Interviewer: The target is a dynein light chain from flowering plants (Mesangiospermae): MAEMIARNHCKNKQPLCRRKPLLPKSDKPDETTHNHRSKPSIMPLRQPQEDEVKLAALAITLNIRLRSADMPFAMQERALRHSRAVVDSADQRRPNPTILARSLKKEFDSVYVPAWHCVAGKSFGSFVTHSPGGFVYFSVDSLSFLLFKTEVHVISQSIQKS

The starting nanobody, numbered sequentially, is: QVQLQESGGGTVQPGGSLKLSCSAAPEFISSIYVMGWFRQAPGQEREFVAGIRMNKGSIYYADSVKGRFTISRDNAMNAVYLQMNSVKAEDTAVYYCAALGRQWKPKTPETDFYWGQGTQVTVSS

Folding the sequences together gives this model.
Amino acid sequence: MAEMIARNHCKNKQPLCRRKPLLPKSDKPDETTHNHRSKPSIMPLRQPQEDEVKLAALAITLNIRLRSADMPFAMQERALRHSRAVVDSADQRRPNPTILARSLKKEFDSVYVPAWHCVAGKSFGSFVTHSPGGFVYFSVDSLSFLLFKTEVHVISQSIQKS
Amino acid sequence: QVQLQESGGGTVQPGGSLKLSCSAAPEFISSIYVMGWFRQAPGQEREFVAGIRMNKGSIYYADSVKGRFTISRDNAMNAVYLQMNSVKAEDTAVYYCAALGRQWKPKTPETDFYWGQGTQVTVSS
Repeated sequence: MAEMIARNHCKNKQPLCRRKPLLPKSDKPDETTHNHRSKPSIMPLRQPQEDEVKLAALAITLNIRLRSADMPFAMQERALRHSRAVVDSADQRRPNPTILARSLKKEFDSVYVPAWHCVAGKSFGSFVTHSPGGFVYFSVDSLSFLLFKTEVHVISQSIQKS
Repeated sequence: QVQLQESGGGTVQPGGSLKLSCSAAPEFISSIYVMGWFRQAPGQEREFVAGIRMNKGSIYYADSVKGRFTISRDNAMNAVYLQMNSVKAEDTAVYYCAALGRQWKPKTPETDFYWGQGTQVTVSS
């Protein structure tokens, strides 16, 4: 029970799954003699259990109900903060869940590697297949957001057409 | 019905100590997994202070109180405590107990969050 990564689903009916991309069998790069020493300025002193309490505190602060996640803490935090901000900015008399979902999807495509997908609504069933570490499901007030990542590769033909 | 009850607020001198208590009503105990403290000074937004996972004991502090405040729990009493040491003028606020629970009871709309009524802490010289 120490990790939520073993869960790769939403609790509801499966909407639409994307086929996983086919990765070529990697050949080891022959450029392995370069310096591998890289020291980030960030010190990883935080315990995983501390992250859980911190995320709970954030969810309470933002009035967000975190339902399920397979996602690093920092990414979950970004999803919650961004969603709170866009919901607060929206016209409450005429909410448009598609615009809110698009905003969160675009934020994640911009900050992290595509491809992200988002569903937003007051009530829906869903079941999705997602990349490991790329799933979060939560509610901002009464509006639920399902955000997940898949690997999408564009297959291009080199044929020129006029 | 009061679901979280804070106590222990009052006036304390800078550098002094104060201990806050919060207990959860028995009907919430089986569903609560994180408890903690928030505070709100006049004209400011409510901010997180400290939290503790009730069953595992893991703790998280806001940077502004780390090293000065200690959160603890008493599972037999369904309570959490905030020991405030080396208090500063900036610690003056209304302190709110908060709890996060899992809501699997479907009969009525349920909130996942619970708040106490608040207890005033005043740091004055």

Designer: All structures and effects here come from a prediction model, and real binding may differ.

Interviewer: The first mutant of the binder combines Ile59Thr, Leu100Glu and Asp112Glu. What do the old residues do?

Designer: Ile59 in CDR2 grazes target Glu50. In CDR3, Leu100 rests on target Ala56 and Asp112 forms a salt bridge with target Arg65. Predicted affinity is much lower, and the mutant has no reliable placement. A longer acid might misalign the bridge, but the three effects can't be separated. The starting design remains the template.

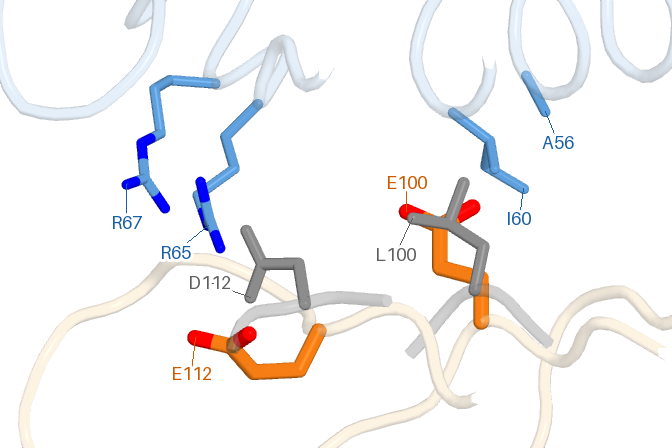
Leu100Glu and Asp112Glu on the template's pose near target Ala56, Ile60, Arg65 and Arg67, with old side chains gray, new ones orange and target residues blue. Each close-up shows one of several predicted models, with close polar atoms joined by dashes; the text follows the consensus of the predictions, so the two can differ.

Interviewer: What about Leu100Glu with Tyr33Arg and Lys105Arg?

Designer: Leu100 sits against target Ala56, while Tyr33 in CDR1 and Lys105 in CDR3 have no lasting contact. Predicted affinity is higher, so this becomes the template. The pose shifts, and Arg33 forms a salt bridge with target Glu52. Glu100 only brushes Ala56, and Arg105 stays free. The new charge pair is the likeliest benefit, though it isn't isolated.

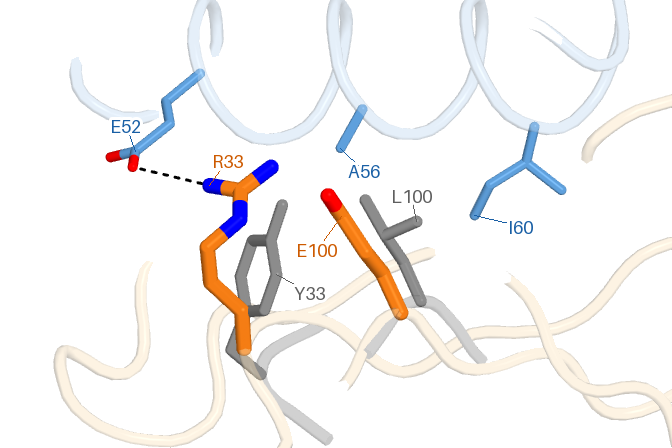
Leu100Glu and Tyr33Arg with target Glu52, Ala56 and Ile60.

Interviewer: How do Arg33Asn, Glu100Met and Asp112Tyr fare?

Designer: Arg33 and Asp112 pair with target Glu52 and Arg65, and Glu100 lies lightly on target Ala56. The mutant's predicted affinity is far lower, with no dependable pose. Neutral side chains can't supply either salt bridge, which may explain it.

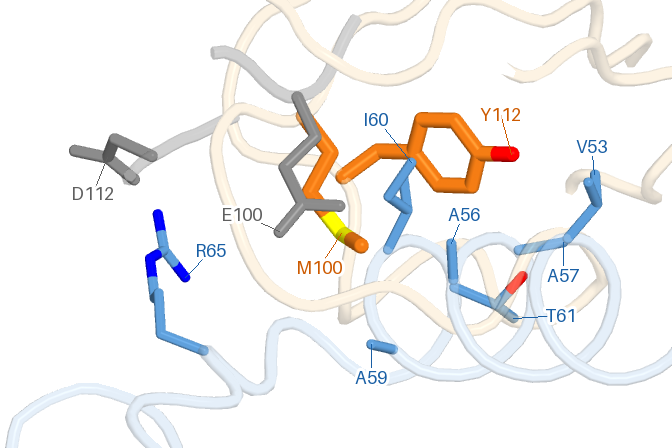
Asp112Tyr and Glu100Met on the template's pose near target Ala56, Ile60 and Arg65.

Interviewer: And Ile59Thr, Glu110Asn and Phe113Leu?

Designer: Ile59 skims target Glu50 and Val53. In CDR3, Glu110 lies against target Arg67, and Phe113 covers target Ala59, Ile60, Asn63, Ile64 and Arg65. Predicted affinity ends up much lower, and the model can't settle on a complex. Leucine may be too small to replace the ring where the target's helix gives way to a strand, though the other mutations could contribute.

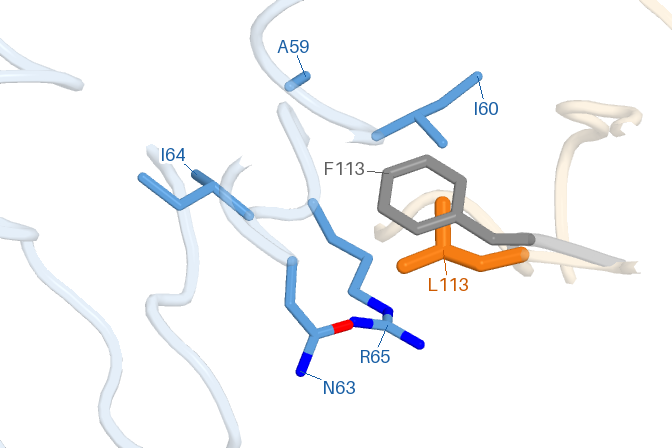
Phe113Leu on the template's pose beside target Ala59, Ile60, Asn63, Ile64 and Arg65.

Interviewer: What happens with Ile52Val, Tyr60Ile and Asp112Glu?

Designer: In CDR2, Ile52 just reaches target Val53, while Tyr60 lies across target Glu50, Val53 and Lys54. Asp112 pairs with target Arg65. These mutations give far lower predicted affinity and an uncertain placement. Tyrosine offers a broad face and a polar tip to that partly charged helix surface, and isoleucine probably can't match it. Asp112Glu is also a suspect.

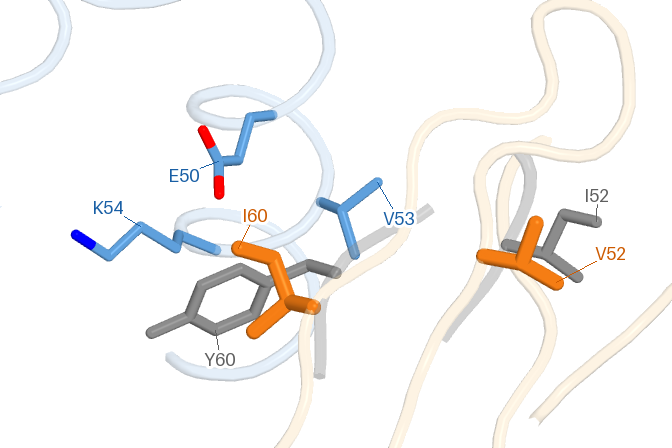
Tyr60Ile and Ile52Val with target Glu50, Val53 and Lys54.

Interviewer: Take Met54Trp, Ser58Thr and Arg105Asp.

Designer: Only Ser58, in CDR2, has a steady partner, target Gln49. Predicted affinity is lower. In a shifted pose, Thr58 reaches target Glu50 and Val53 as well as Gln49, while Trp54 and Asp105 make no stable contact. The contacts don't explain the decline.

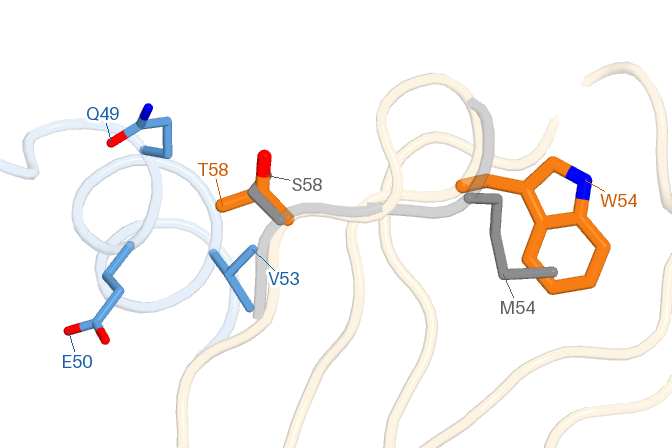
Ser58Thr and Met54Trp near target Gln49, Glu50 and Val53, with the template laid onto the new pose.

Interviewer: What do Ile59Thr, Glu100Leu and Phe113Asn do?

Designer: Ile59 and Glu100 make only glancing contact with the target's helix, whereas Phe113 spans the target from Ala59 to Arg65. Much lower predicted affinity follows, with no trustworthy pose. Small, polar asparagine seems ill suited to covering target Ile60 and Ile64. Still, Ile59Thr has appeared only in poorly ranked mutants, so it may share the blame.

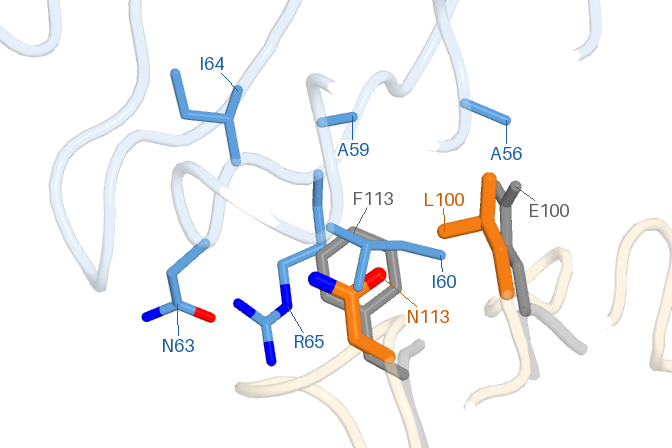
Phe113Asn and Glu100Leu on the template's pose near target Ala56, Ile60, Ile64 and Arg65.

Interviewer: How about Arg53Tyr with Phe113Tyr?

Designer: Arg53 in CDR2 forms a salt bridge with target Glu52, and Phe113 covers the patch around target Ile60. Predicted affinity is lower here, and the nanobody docks differently. Its Tyr53 meets target Val113 and Glu151 and hydrogen-bonds to the backbone of target Pro114. Its Tyr113 lies against target Met75 and Tyr112. Losing the charge or adding a hydroxyl to the ring may disfavor the original site.

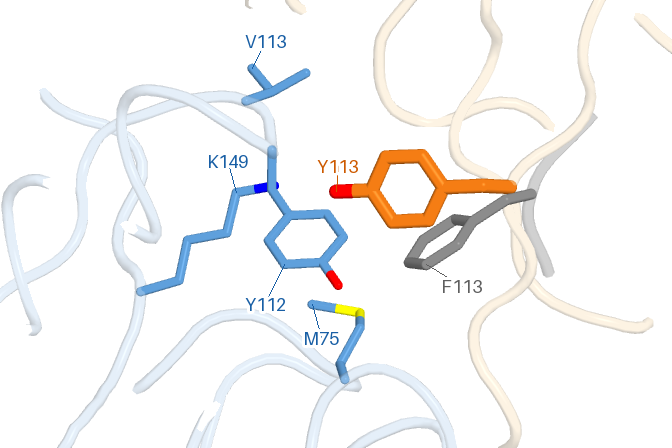
Phe113Tyr near target Met75, Tyr112 and Val113, with the template laid onto the new pose.

Interviewer: And Arg33Leu, Ser58Arg and Asp112Ser?

Designer: Arg33 and Asp112 bridge to target Glu52 and Arg65, and Ser58 sits against target Gln49. For this combination, predicted affinity is far lower and no clear pose emerges. Again both charge pairs go at once, and a long arginine at 58 might also crowd the helix.

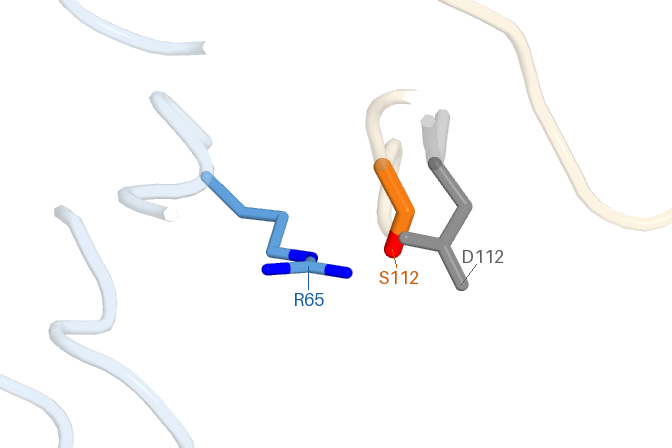
Asp112Ser on the template's pose beside target Arg65.

Interviewer: What is the effect of Ile52Leu, Glu110Leu and Phe113Leu?

Designer: Ile52 brushes target Val53, Glu110 leans on target Arg67, and Phe113 contacts target Ile60 and its neighbors. The model gives much lower affinity and no convincing complex. Both mutants with Leu113 behave this way, suggesting that hydrophobicity alone isn't enough there. Both also remove the acid beside Arg67, however, so the cause stays open.

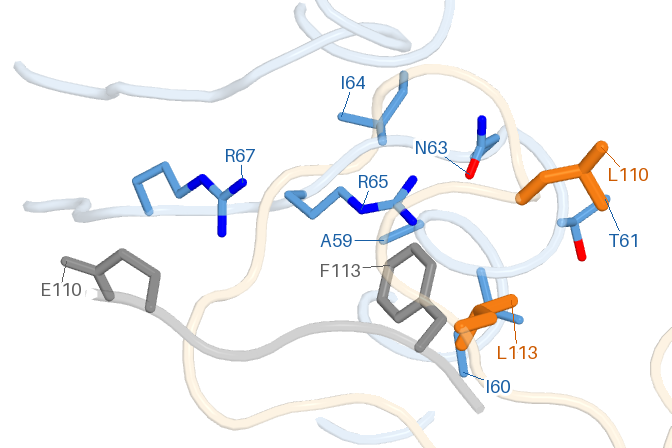
Glu110Leu and Phe113Leu on the template's pose near target Ile60, Ile64, Arg65 and Arg67.

Interviewer: What about Lys56His and Tyr60Gln, both in CDR2?

Designer: Lys56 grazes target Glu52, and Tyr60 covers target Glu50, Val53 and Lys54. Predicted affinity is much lower, with the placement unresolved. Neither isoleucine nor glutamine has worked at 60, which fits a need for the ring, though neither comes alone.

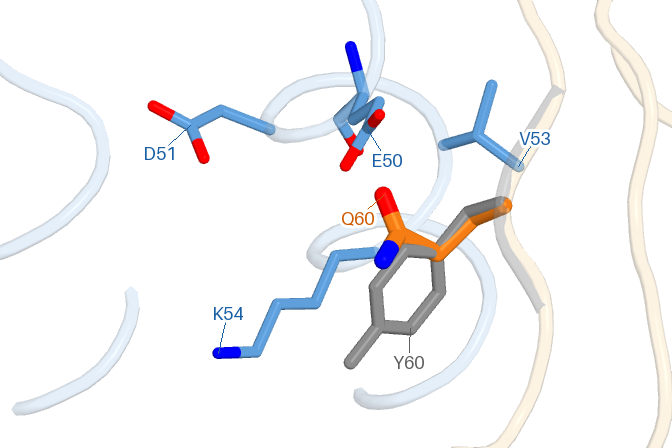
Tyr60Gln on the template's pose beside target Glu50, Val53 and Lys54.

Interviewer: How do Arg53Asn, Lys56Ser and Ser58Thr compare?

Designer: Arg53 pairs with target Glu52, Lys56 barely reaches it, and Ser58 contacts target Gln49. Predicted affinity is essentially unchanged, and the template stays. In a shifted pose, Asn53 hydrogen-bonds to Glu52 and Ser56 has no steady partner. Thr58 hydrogen-bonds to Gln49 and touches target Glu50 and Val53, while the binder's Glu110 gains a salt bridge with target Arg67. These gains may offset the lost charge pair, so arginine at 53 looks replaceable.

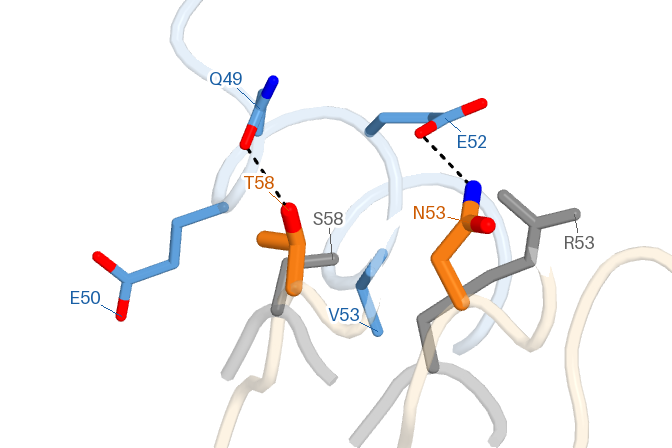
Ser58Thr and Arg53Asn with target Gln49, Glu50, Glu52 and Val53.

Interviewer: Consider Arg33His and Val34Met in CDR1.

Designer: Arg33 pairs with target Glu52, and Val34 fits against target Ala56. With these two, predicted affinity is far lower and the pose is unreliable. Histidine is shorter than arginine and mostly neutral, so it probably can't keep the bridge. Methionine may also be too long for a spot so close to the helix.

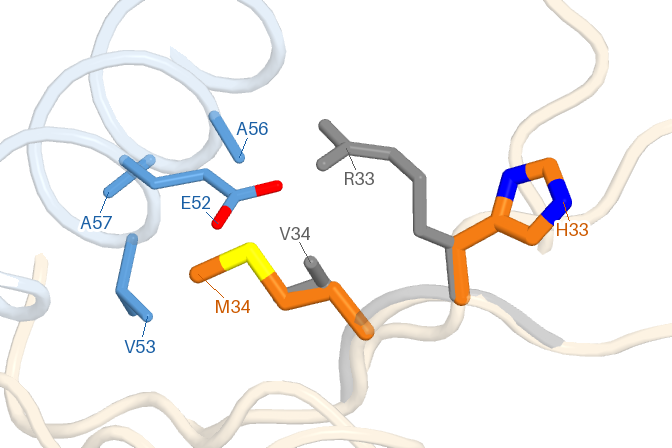
Arg33His and Val34Met on the template's pose near target Glu52, Val53, Ala56 and Ala57.

Interviewer: What comes of Gly51Ser, Arg53Tyr and Lys56Ile?

Designer: In CDR2, Gly51 skims target Val53, Arg53 bridges to target Glu52, and Lys56 brushes that same acid. Predicted affinity is much lower, in a different pose. Ser51 grazes target Val113 and Pro114, and Tyr53 repeats its earlier contacts with target Val113, Pro114 and Glu151. Ile56 lies against target Glu151 and His153, with a backbone hydrogen bond to the latter. Both Tyr53 mutants relocate, so a bulky ring here may fit the original site poorly, whereas asparagine can be accommodated.

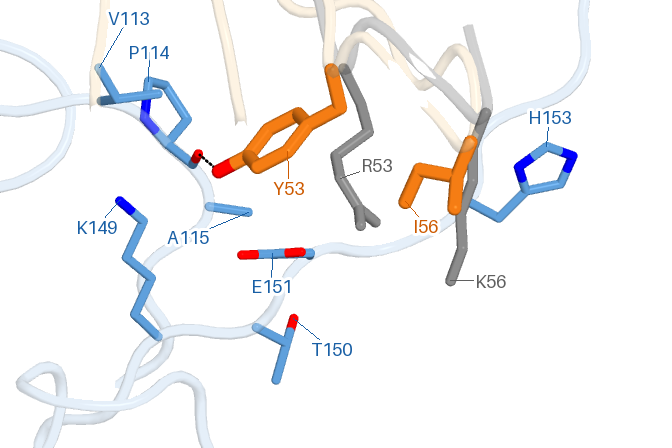
Arg53Tyr and Lys56Ile near target Val113, Pro114, Glu151 and His153, with the template laid onto the new pose.

Interviewer: And Pro109Leu with Thr111Val, in CDR3?

Designer: Pro109 has no lasting contact, and Thr111 makes a backbone hydrogen bond to target Arg67. The pair gives higher predicted affinity and is carried forward as the template. The pose shifts, and Leu109 brushes Arg67. Val111 rests against target Arg65 and Arg67 and makes a backbone hydrogen bond to Arg65. The binder's Arg102 gains a hydrogen bond to the backbone of target Leu66, while Asp112 loses its salt bridge with Arg65. Valine favors extended backbones and suits the nonpolar stems of arginines, so the loop may fit this strand better, perhaps helped by losing the rigid proline.

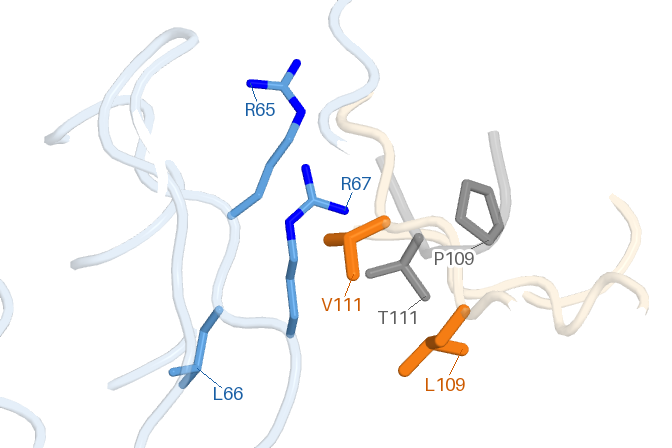
Thr111Val and Pro109Leu near target Arg65, Leu66 and Arg67, with the previous template laid onto the new pose.

Interviewer: What about Ile59Met and Arg102Gln?

Designer: Ile59 lightly contacts target Glu50, and Arg102 hydrogen-bonds to the backbone of target Leu66 and Arg67. Predicted affinity comes out far lower. The pose shifts, and Met59 keeps its light contact, but Gln102 has no stable partner. That points to position 102, where glutamine probably lacks arginine's reach and its array of hydrogen-bond donors.

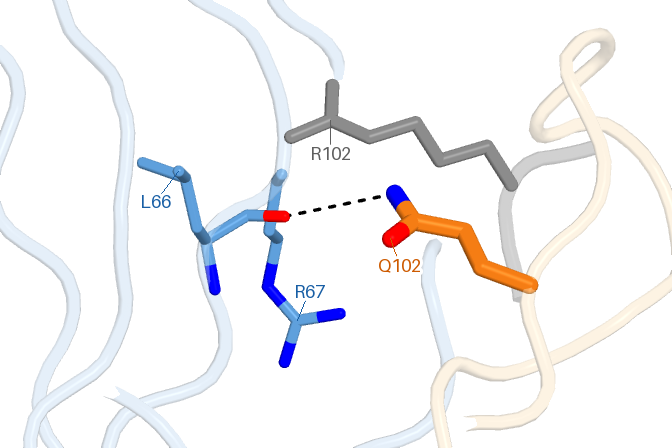
Arg102Gln with target Leu66 and Arg67.

Interviewer: How do Arg102Asn and Asp112Phe fare?

Designer: Arg102 holds the target's backbone at Leu66 and Arg67, while Asp112 now only grazes target Lys11. Predicted affinity is much lower, and the model finds no credible placement. Asparagine is shorter still than glutamine, which fits the same reasoning, though the bulky phenylalanine may do its own harm.

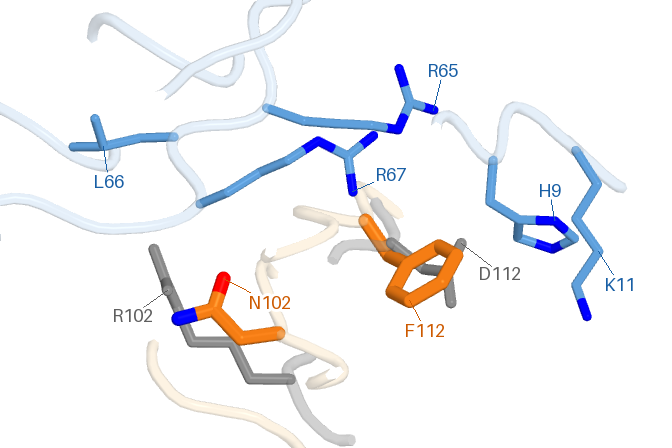
Asp112Phe and Arg102Asn on the template's pose near target Lys11, Arg65, Leu66 and Arg67.

Interviewer: And Thr108Ala with Val111Thr?

Designer: Thr108 in CDR3 brushes target Arg7. Val111 lies against target Arg65 and Arg67, with a backbone hydrogen bond to Arg65. This mutant has lower predicted affinity. The pose shifts and Ala108 loses contact. Thr111 still touches Arg65 and now hydrogen-bonds to the backbone of target Leu66, while Arg102 loses its bond there. The hydroxyl may compete with Arg102, which would favor valine, although Thr108Ala could contribute.

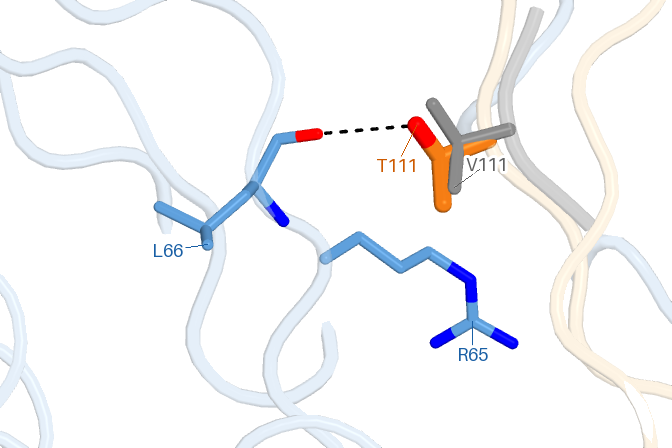
Val111Thr near target Arg65 and Leu66, with the template laid onto the new pose.

Interviewer: Which design is best overall?

Designer: The one carrying Tyr33Arg, Leu100Glu, Lys105Arg, Pro109Leu and Thr111Val. Its predicted affinity is far higher than the starting design's, and its interface is modelled with confidence.

Its sequence is: QVQLQESGGGTVQPGGSLKLSCSAAPEFISSIRVMGWFRQAPGQEREFVAGIRMNKGSIYYADSVKGRFTISRDNAMNAVYLQMNSVKAEDTAVYYCAAEGRQWRPKTLEVDFYWGQGTQVTVSS

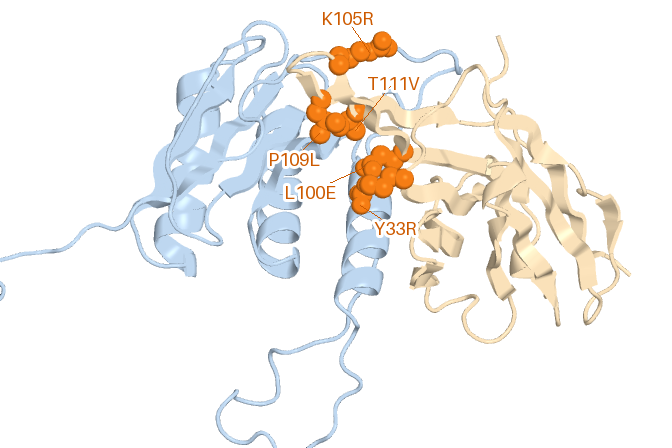
The final complex, with the target pale blue, the binder pale orange and side chains that differ from the start as orange spheres.

Interviewer: So what does this target want from a binder?

Designer: The predictions favor a binder that grips both the helix and the adjoining strand. At the helix, they favor positive charge facing target Glu52, supplied by Arg33 and Arg53, although a small hydrogen-bonding residue can serve at 53. Compact Val34 fits target Ala56, Ser58 meets target Gln49, and aromatic Tyr60 covers target Val53 and Lys54. The framework's Phe48 lies on target Ala57, while Phe38 and Trp115 join Phe113 around target Ile60.

At the strand, they favor phenylalanine at 113, nonpolar valine at 111 against target Arg65 and Arg67, and arginine at 102 to reach the backbone of target Leu66 and Arg67.

They argue against shortening Arg102, removing Arg33's charge, replacing Tyr60 or Phe113, and putting tyrosine at 53. Asp112 also merits caution: its salt bridge is dispensable, yet every mutant that replaces it has much lower predicted affinity. Because the mutations all come in groups, each of these preferences is an inference.